Biochemist: What surface does this minibinder cover on its target, an ADP-ribosylglycohydrolase family protein from Streptomycetaceae?

The target sequence is: MAATLSAYAVANAAHVSQSWAWKARDAGIIHAPYTEEDVIALQVYACVAQLVWPGERRVRSEKHGLELWQSLAVNAAREAMSDPLTSAETVLWVLQDAALLATTAGERAALELDQLRGRTAFRLPLGEWIAQVPQTLAQLPTSRPRKPRPPMTAA

The 88-residue starting binder is: MKIEEAVEELEKKLIEKIENGESGSILIELKKEEYSEEELEEFAKLAKKVVEKLSEKYPNYSAVVFFEKPEDKLQAVARVYRLAEKKK

A model of the two together, with the target as the first chain:
Amino acid sequence: MAATLSAYAVANAAHVSQSWAWKARDAGIIHAPYTEEDVIALQVYACVAQLVWPGERRVRSEKHGLELWQSLAVNAAREAMSDPLTSAETVLWVLQDAALLATTAGERAALELDQLRGRTAFRLPLGEWIAQVPQTLAQLPTSRPRKPRPPMTAA
Amino acid sequence: MKIEEAVEELEKKLIEKIENGESGSILIELKKEEYSEEELEEFAKLAKKVVEKLSEKYPNYSAVVFFEKPEDKLQAVARVYRLAEKKK
Repeated sequence: MAATLSAYAVANAAHVSQSWAWKARDAGIIHAPYTEEDVIALQVYACVAQLVWPGERRVRSEKHGLELWQSLAVNAAREAMSDPLTSAETVLWVLQDAALLATTAGERAALELDQLRGRTAFRLPLGEWIAQVPQTLAQLPTSRPRKPRPPMTAA
Repeated sequence: MKIEEAVEELEKKLIEKIENGESGSILIELKKEEYSEEELEEFAKLAKKVVEKLSEKYPNYSAVVFFEKPEDKLQAVARVYRLAEKKK
């Protein structure tokens, strides 16, 4: 009974082209029937698939689509969708060997003194991305089954 | 619930995440009206020991716990992170 999304809606809400949605589907990163969790997984996938660590050149993963560190980031994003503490302040830190979620200033400070210390990391504003999904989807045509809808006010 | 039981539940749930090959978080809330300050401090101490133990036992995981005190409760958020490379 959860609403399902078209591939168009998923890509649009993730702010990526349809080709990213197709690549993610083919790589098993997202799968129909799509949900808001797939939007977030796609957005993170498209982001980390384009990242290159300083001093490295892109290493192509011809058979799998993602390196393990990239997969950890996508998995962390999916976990954030079910995490009761996730908020607009939630940040995903992507390291070469880990993906770390932090929401409060205390969590972020603790990570900086320990797990992030002396290390290069990408900071993804995951909580802001999650918070925007319902708004973006509400502005798009939906692929939902034909059920009665609540009356809508004029825009 | 006794704080020792809450710590045991926290550890069990974190181990379940690890054994399933997952990353994730576990939230435990303890109401201040139900526990003394000393009990809450002991819970935090024991929870920190749990995550340290799990981080040592599972070299491909890192476990941490953090505490917040919203309203009149102690929130413990424990997180396990699967690592791309095992810790030494």

Structural biologist: It covers a hydrophobic target strand, A98 to L101, and neighbouring loops and helices bearing leucines and acidic residues. The binder meets them mainly with its second and third strands and the loop that follows. Every structure, gain, loss and tie here is computed rather than measured. Each trial edits the best design so far, called the parent sequence.

Biochemist: Trial 1 is V77E: gain, loss, or wash?

Structural biologist: A predicted loss. Binder V77, on strand 3, rests against target L85, and the variant has no reliable placement. A carboxylate probably fits poorly beside that leucine and the target's acidic E107. Valine stays.

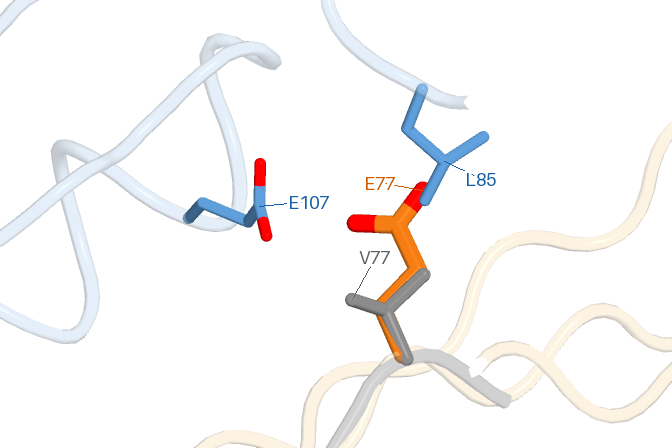
V77E overlaid on the earlier pose, with the old side chain gray, the new one orange, and target L85 and E107 blue. Throughout, dashed lines are the polar contacts of just the one model drawn; the text goes by what most predictions agree on, which may be fewer bonds.

Biochemist: In trial 2, does V64T bind more tightly than the parent sequence?

Structural biologist: Yes, it is predicted to. On strand 2, valine only grazes target Q115, whereas threonine settles against it. A similarly sized but more polar side chain may suit that amide. V64T is carried forward.

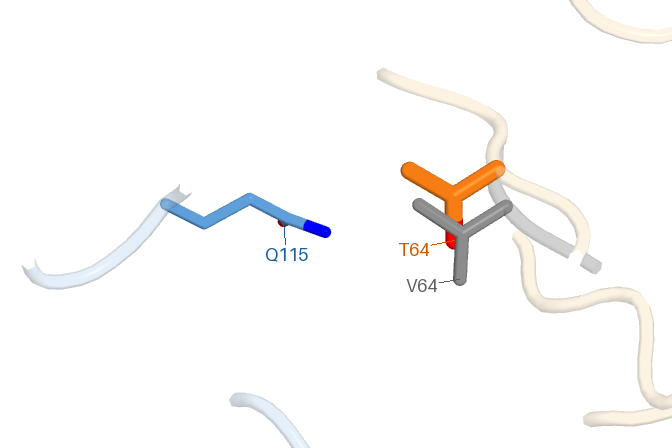
V64T beside target Q115.

Biochemist: True or false for trial 3: E22L, Y81N and R82Y together change binding very little.

Structural biologist: False; predicted binding deteriorates. Binder loop residue E22 has no stable partner, but on strand 3, Y81 meets target L100 and R82 meets target L72. The variant cannot be placed with confidence. Disturbing those leucine contacts is a plausible cause, though no edit is isolated. All are dropped.

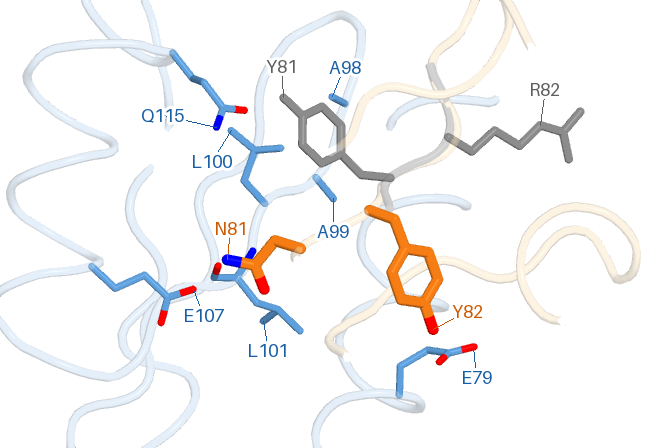
Y81N and R82Y overlaid on the earlier pose, near target E79, A98 to L101, E107 and Q115.

Biochemist: What does L83V do to affinity in trial 4?

Structural biologist: Nothing meaningful; computed affinity holds steady. In the loop after strand 3, leucine brushes target L68, L72, D97 and A98. Valine sits more firmly on A98, but binder A84 loses contact with target L68. These shifts may cancel, and the parent sequence stands.

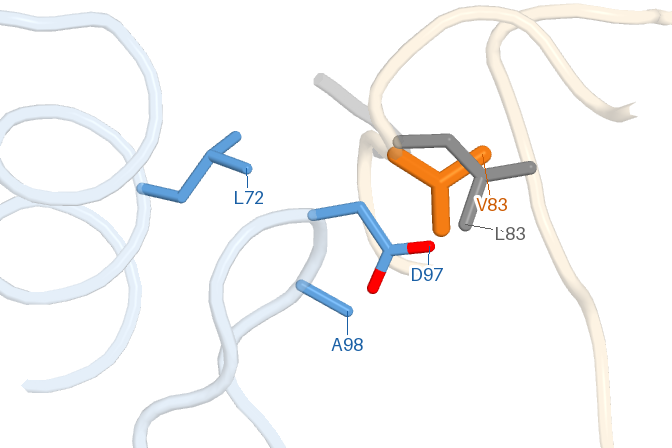
L83V with target L72, D97 and A98.

Biochemist: Trial 5 combines Q75H, Y81V and A84S. Is it worse at binding than the parent sequence?

Structural biologist: Yes, far worse in the prediction, with no dependable bound arrangement. Beforehand, strand 3 residues Q75 and Y81 respectively skim target L85 and lean on target L100. Binder loop residue A84 touches target L68 and D97, making a backbone-to-backbone hydrogen bond with the latter. Valine may lack reach and serine may be too polar, but their effects are inseparable here. None is kept.

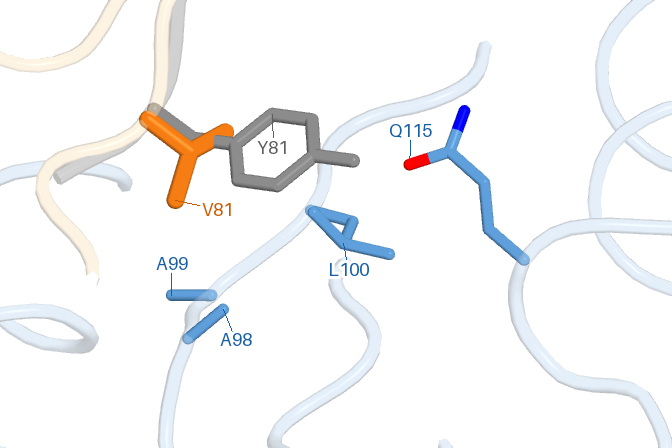
Y81V overlaid on the earlier pose, with target A98, A99, L100 and Q115.

Biochemist: A quick check on trial 6, with E22K, L27I and E68Q: gain, loss, or wash?

Structural biologist: A computed loss. Binder E22 lacks a lasting contact, L27 on strand 1 lies against target L85, and E68 on strand 2 touches and hydrogen-bonds to target T104. The variant's placement is uncertain, so the contacts cannot tell us whether altered branching or charge is responsible. The parent sequence stays.

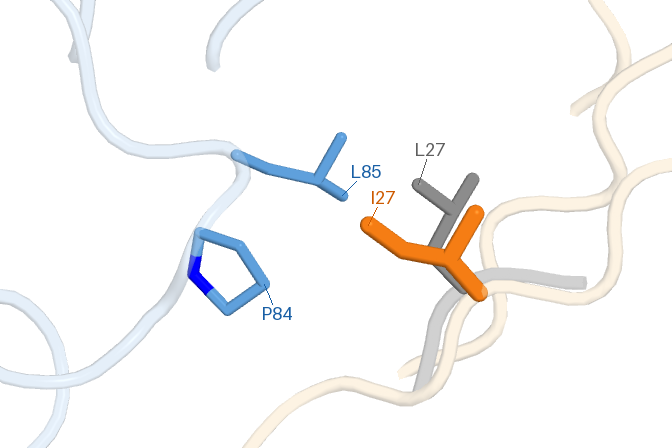
L27I beside target P84 and L85.

Biochemist: Trial 7 brings F66A, Y81F and K86P. Does this variant bind more tightly?

Structural biologist: Yes, as modelled. On strand 2, A66 keeps phenylalanine's contacts with target G106 and E107 but gives up A110. F81 reaches target L101 as well as L100, while loop position 86 stays uninvolved. Binder V77 and R79 now lie against target E107, and binder E68 gains a hydrogen bond to the target's G106 backbone.

Less bulk at 66 may let its neighbours approach, and a ring without a hydroxyl may suit the leucines. No edit earns the credit alone, and all three are carried forward.

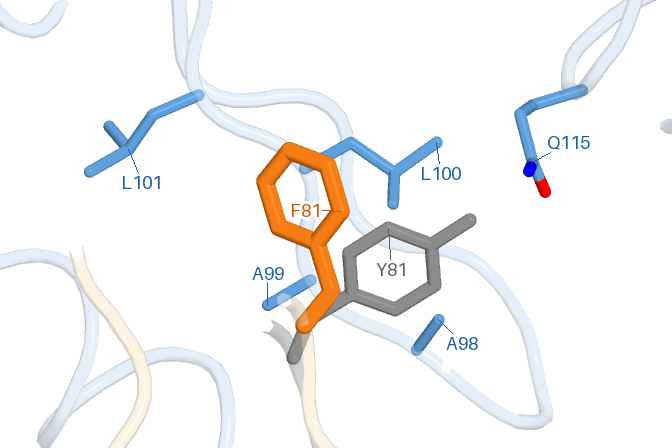
Y81F with target A98 to L101 and Q115.

Biochemist: Trial 8, true or false: R79P changes binding very little.

Structural biologist: False; predicted binding deteriorates sharply. From strand 3, R79 forms salt bridges with target D83 and E107, lies along target L101 and hydrogen-bonds to its backbone. With proline, no convincing complex emerges. It removes the positive charge and probably distorts the strand too. Arginine stays.

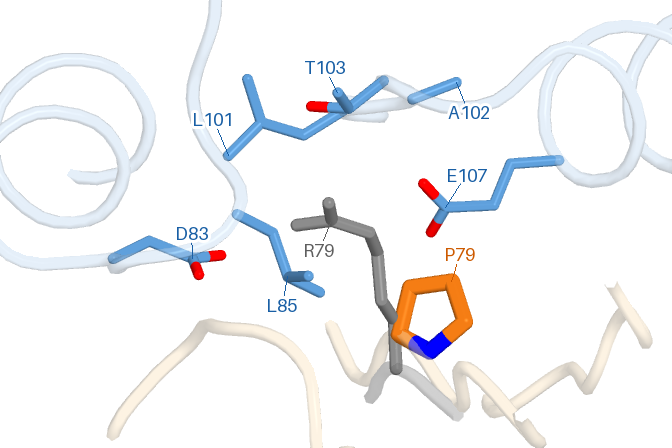
R79P overlaid on the earlier pose, near target D83, L101, T103 and E107.

Biochemist: What does trial 9's edit, A84F, do to affinity?

Structural biologist: It lowers predicted affinity. Phenylalanine keeps alanine's contacts with target L68 and D97, including the backbone hydrogen bond, but binder R82 loses target L72. The bulky ring may displace the neighbouring segment, and the edit is dropped.

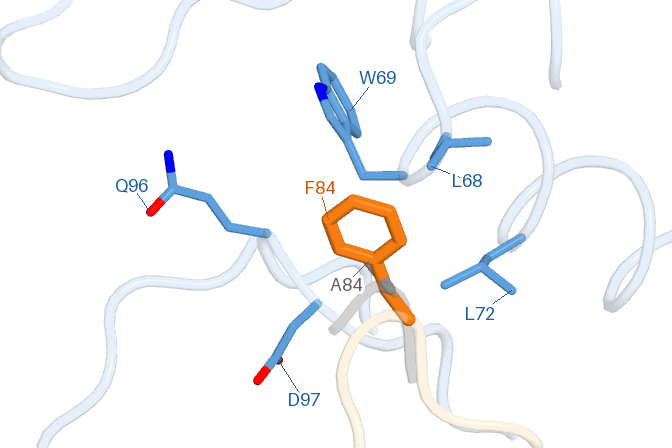
A84F among target L68, W69, L72, Q96 and D97.

Biochemist: Is S62I, in trial 10, worse at binding than the parent sequence?

Structural biologist: No, it is predicted to be better. This strand 2 position trades a hydrogen bond to target Q115 for packing against it. Elsewhere, the backbone of binder G24 gains a hydrogen bond to target E79, while binder R79 loses its bond to the target's L101 backbone. Covering surface may be worth more than a bond that water can also supply. S62I is kept.

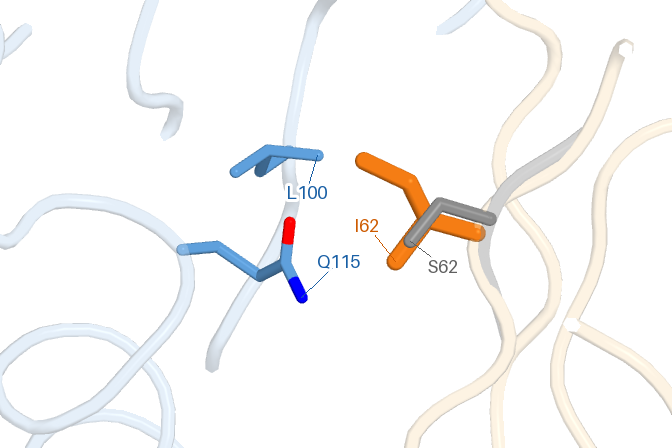
S62I beside target L100 and Q115.

Biochemist: Trial 11 has K48Y, S55A and L74A: gain, loss, or wash?

Structural biologist: A wash, by prediction. Positions 48 and 55 on helix 2 and 74 on strand 3 make no persistent target contact before or after. Binder I62, T64 and E68 add packing with target L100, L111 and G106 respectively, yet without evident benefit. The parent sequence is unchanged.

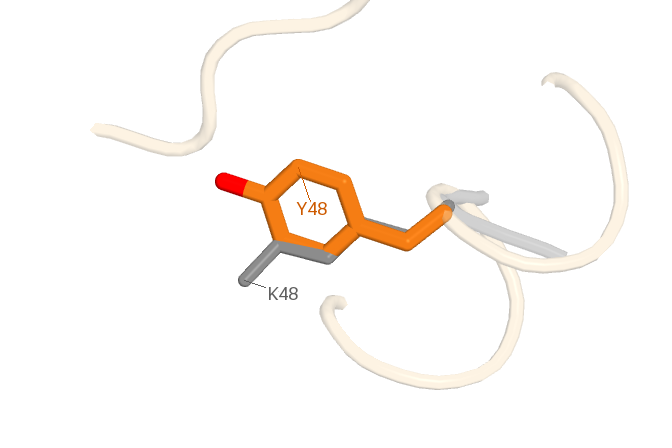
K48Y, with no target residue near enough to draw.

Biochemist: Does trial 12, with G24K, V77A and R79W, bind more tightly than the parent sequence?

Structural biologist: No, it is expected to bind far less tightly, and it has no trustworthy placement. The edits affect loop residue G24, bonded to target E79; V77, resting on target E107; and R79, bridging target D83 and E107. Tryptophan cannot form those salt bridges, which fits the proline result, though the other edits may contribute. All are discarded.

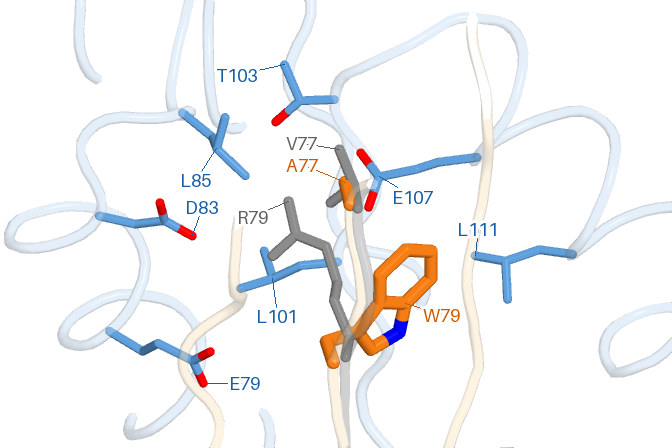
R79W and V77A overlaid on the earlier pose, near target D83, L85, L101 and E107.

Biochemist: True or false: E68R, in trial 13, changes binding very little.

Structural biologist: False; modelled binding deteriorates greatly. Glutamate hydrogen-bonds to target T104 and the G106 backbone. Arginine still touches T104 but makes neither bond, and binder G24 loses its bond to target E79. A target helix begins here, and its exposed backbone NH groups likely favor a negatively charged acceptor. Glutamate stays.

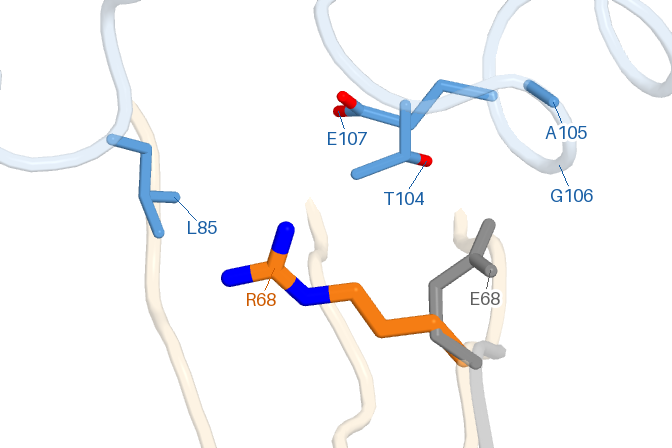
E68R with target L85 and T104 to E107.

Biochemist: What do K53R, V77I and K87R do to affinity in trial 14?

Structural biologist: They raise predicted affinity. Positions 53, on helix 2, and 87, in the terminal loop, have no regular target partner either way. Where V77 meets only target E107, I77 also reaches L85 and T104. Binder S25 gains contact with target L85 and a backbone hydrogen bond to target D83, while binder G24 and A66 let go of target E79 and G106 respectively. Isoleucine's extra carbon plausibly fills a gap, but it is not tested alone. All three edits are kept.

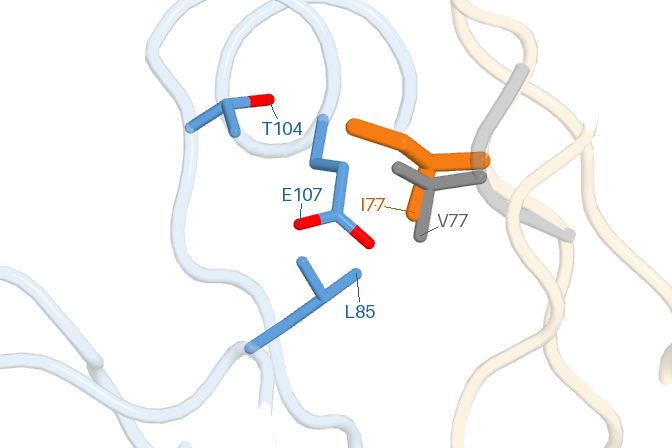
V77I with target L85, T104 and E107.

Biochemist: In trial 15, is E68Y worse at binding than the parent sequence?

Structural biologist: Yes, far worse, as computed. Tyrosine holds no stable target contact, forfeiting the bonds to target T104 and G106. Binder S25 loses its new contacts, and binder I77 loses target T104. As with arginine, a larger side chain seems unable to replace the carboxylate. E68 is retained.

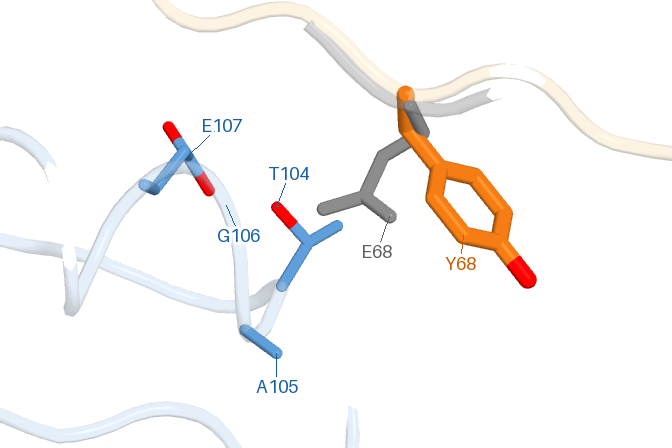
E68Y beside target T104 to E107.

Biochemist: Trial 16 is I77L: gain, loss, or wash?

Structural biologist: A predicted loss. Leucine keeps target E107 but loses L85 and T104, and binder S25 loses its backbone bond to target D83. The two side chains are isomers, so shape probably matters: isoleucine branches nearer the backbone, which also suits a strand. Isoleucine stays.

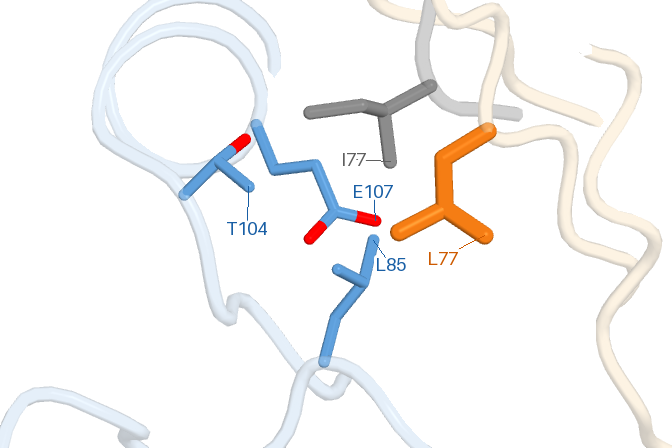
I77L with target L85, T104 and E107.

Biochemist: Which design comes out best overall?

Structural biologist: The one from trial 14, carrying K53R, S62I, V64T, F66A, V77I, Y81F, K86P and K87R. It is predicted to bind far better than the start, with a confidently modelled interface.

Its sequence is: MKIEEAVEELEKKLIEKIENGESGSILIELKKEEYSEEELEEFAKLAKKVVERLSEKYPNYIATVAFEKPEDKLQAIARVFRLAEPRK

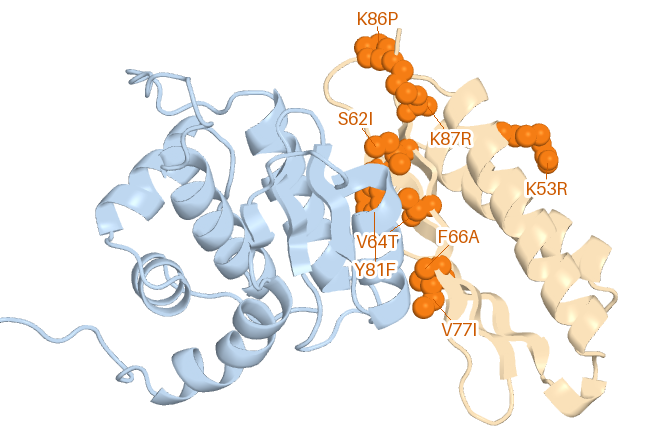
The whole final complex, with the target pale blue, the binder pale orange, and side chains that differ from the start as orange spheres.

Biochemist: So what does this target want from a binder?

Structural biologist: The predictions favor two charged anchors: arginine at binder position 79, between target D83 and E107, and glutamate at 68, bonding to target T104 and the G106 backbone. Around them, they favor isoleucine at 77 against target L85, T104 and E107, and isoleucine at 62 and threonine at 64 near target Q115. Alanine suits 84, whose backbone pairs with target D97. An aromatic ring at 81 over target L100 and L101, a small residue at 66 and arginine at 82 also look useful, though they are edited only in combinations.

The predictions argue against replacing either anchor, putting glutamate or leucine at 77, adding a bulky ring at 84 and, less certainly, shrinking the side chain at 81.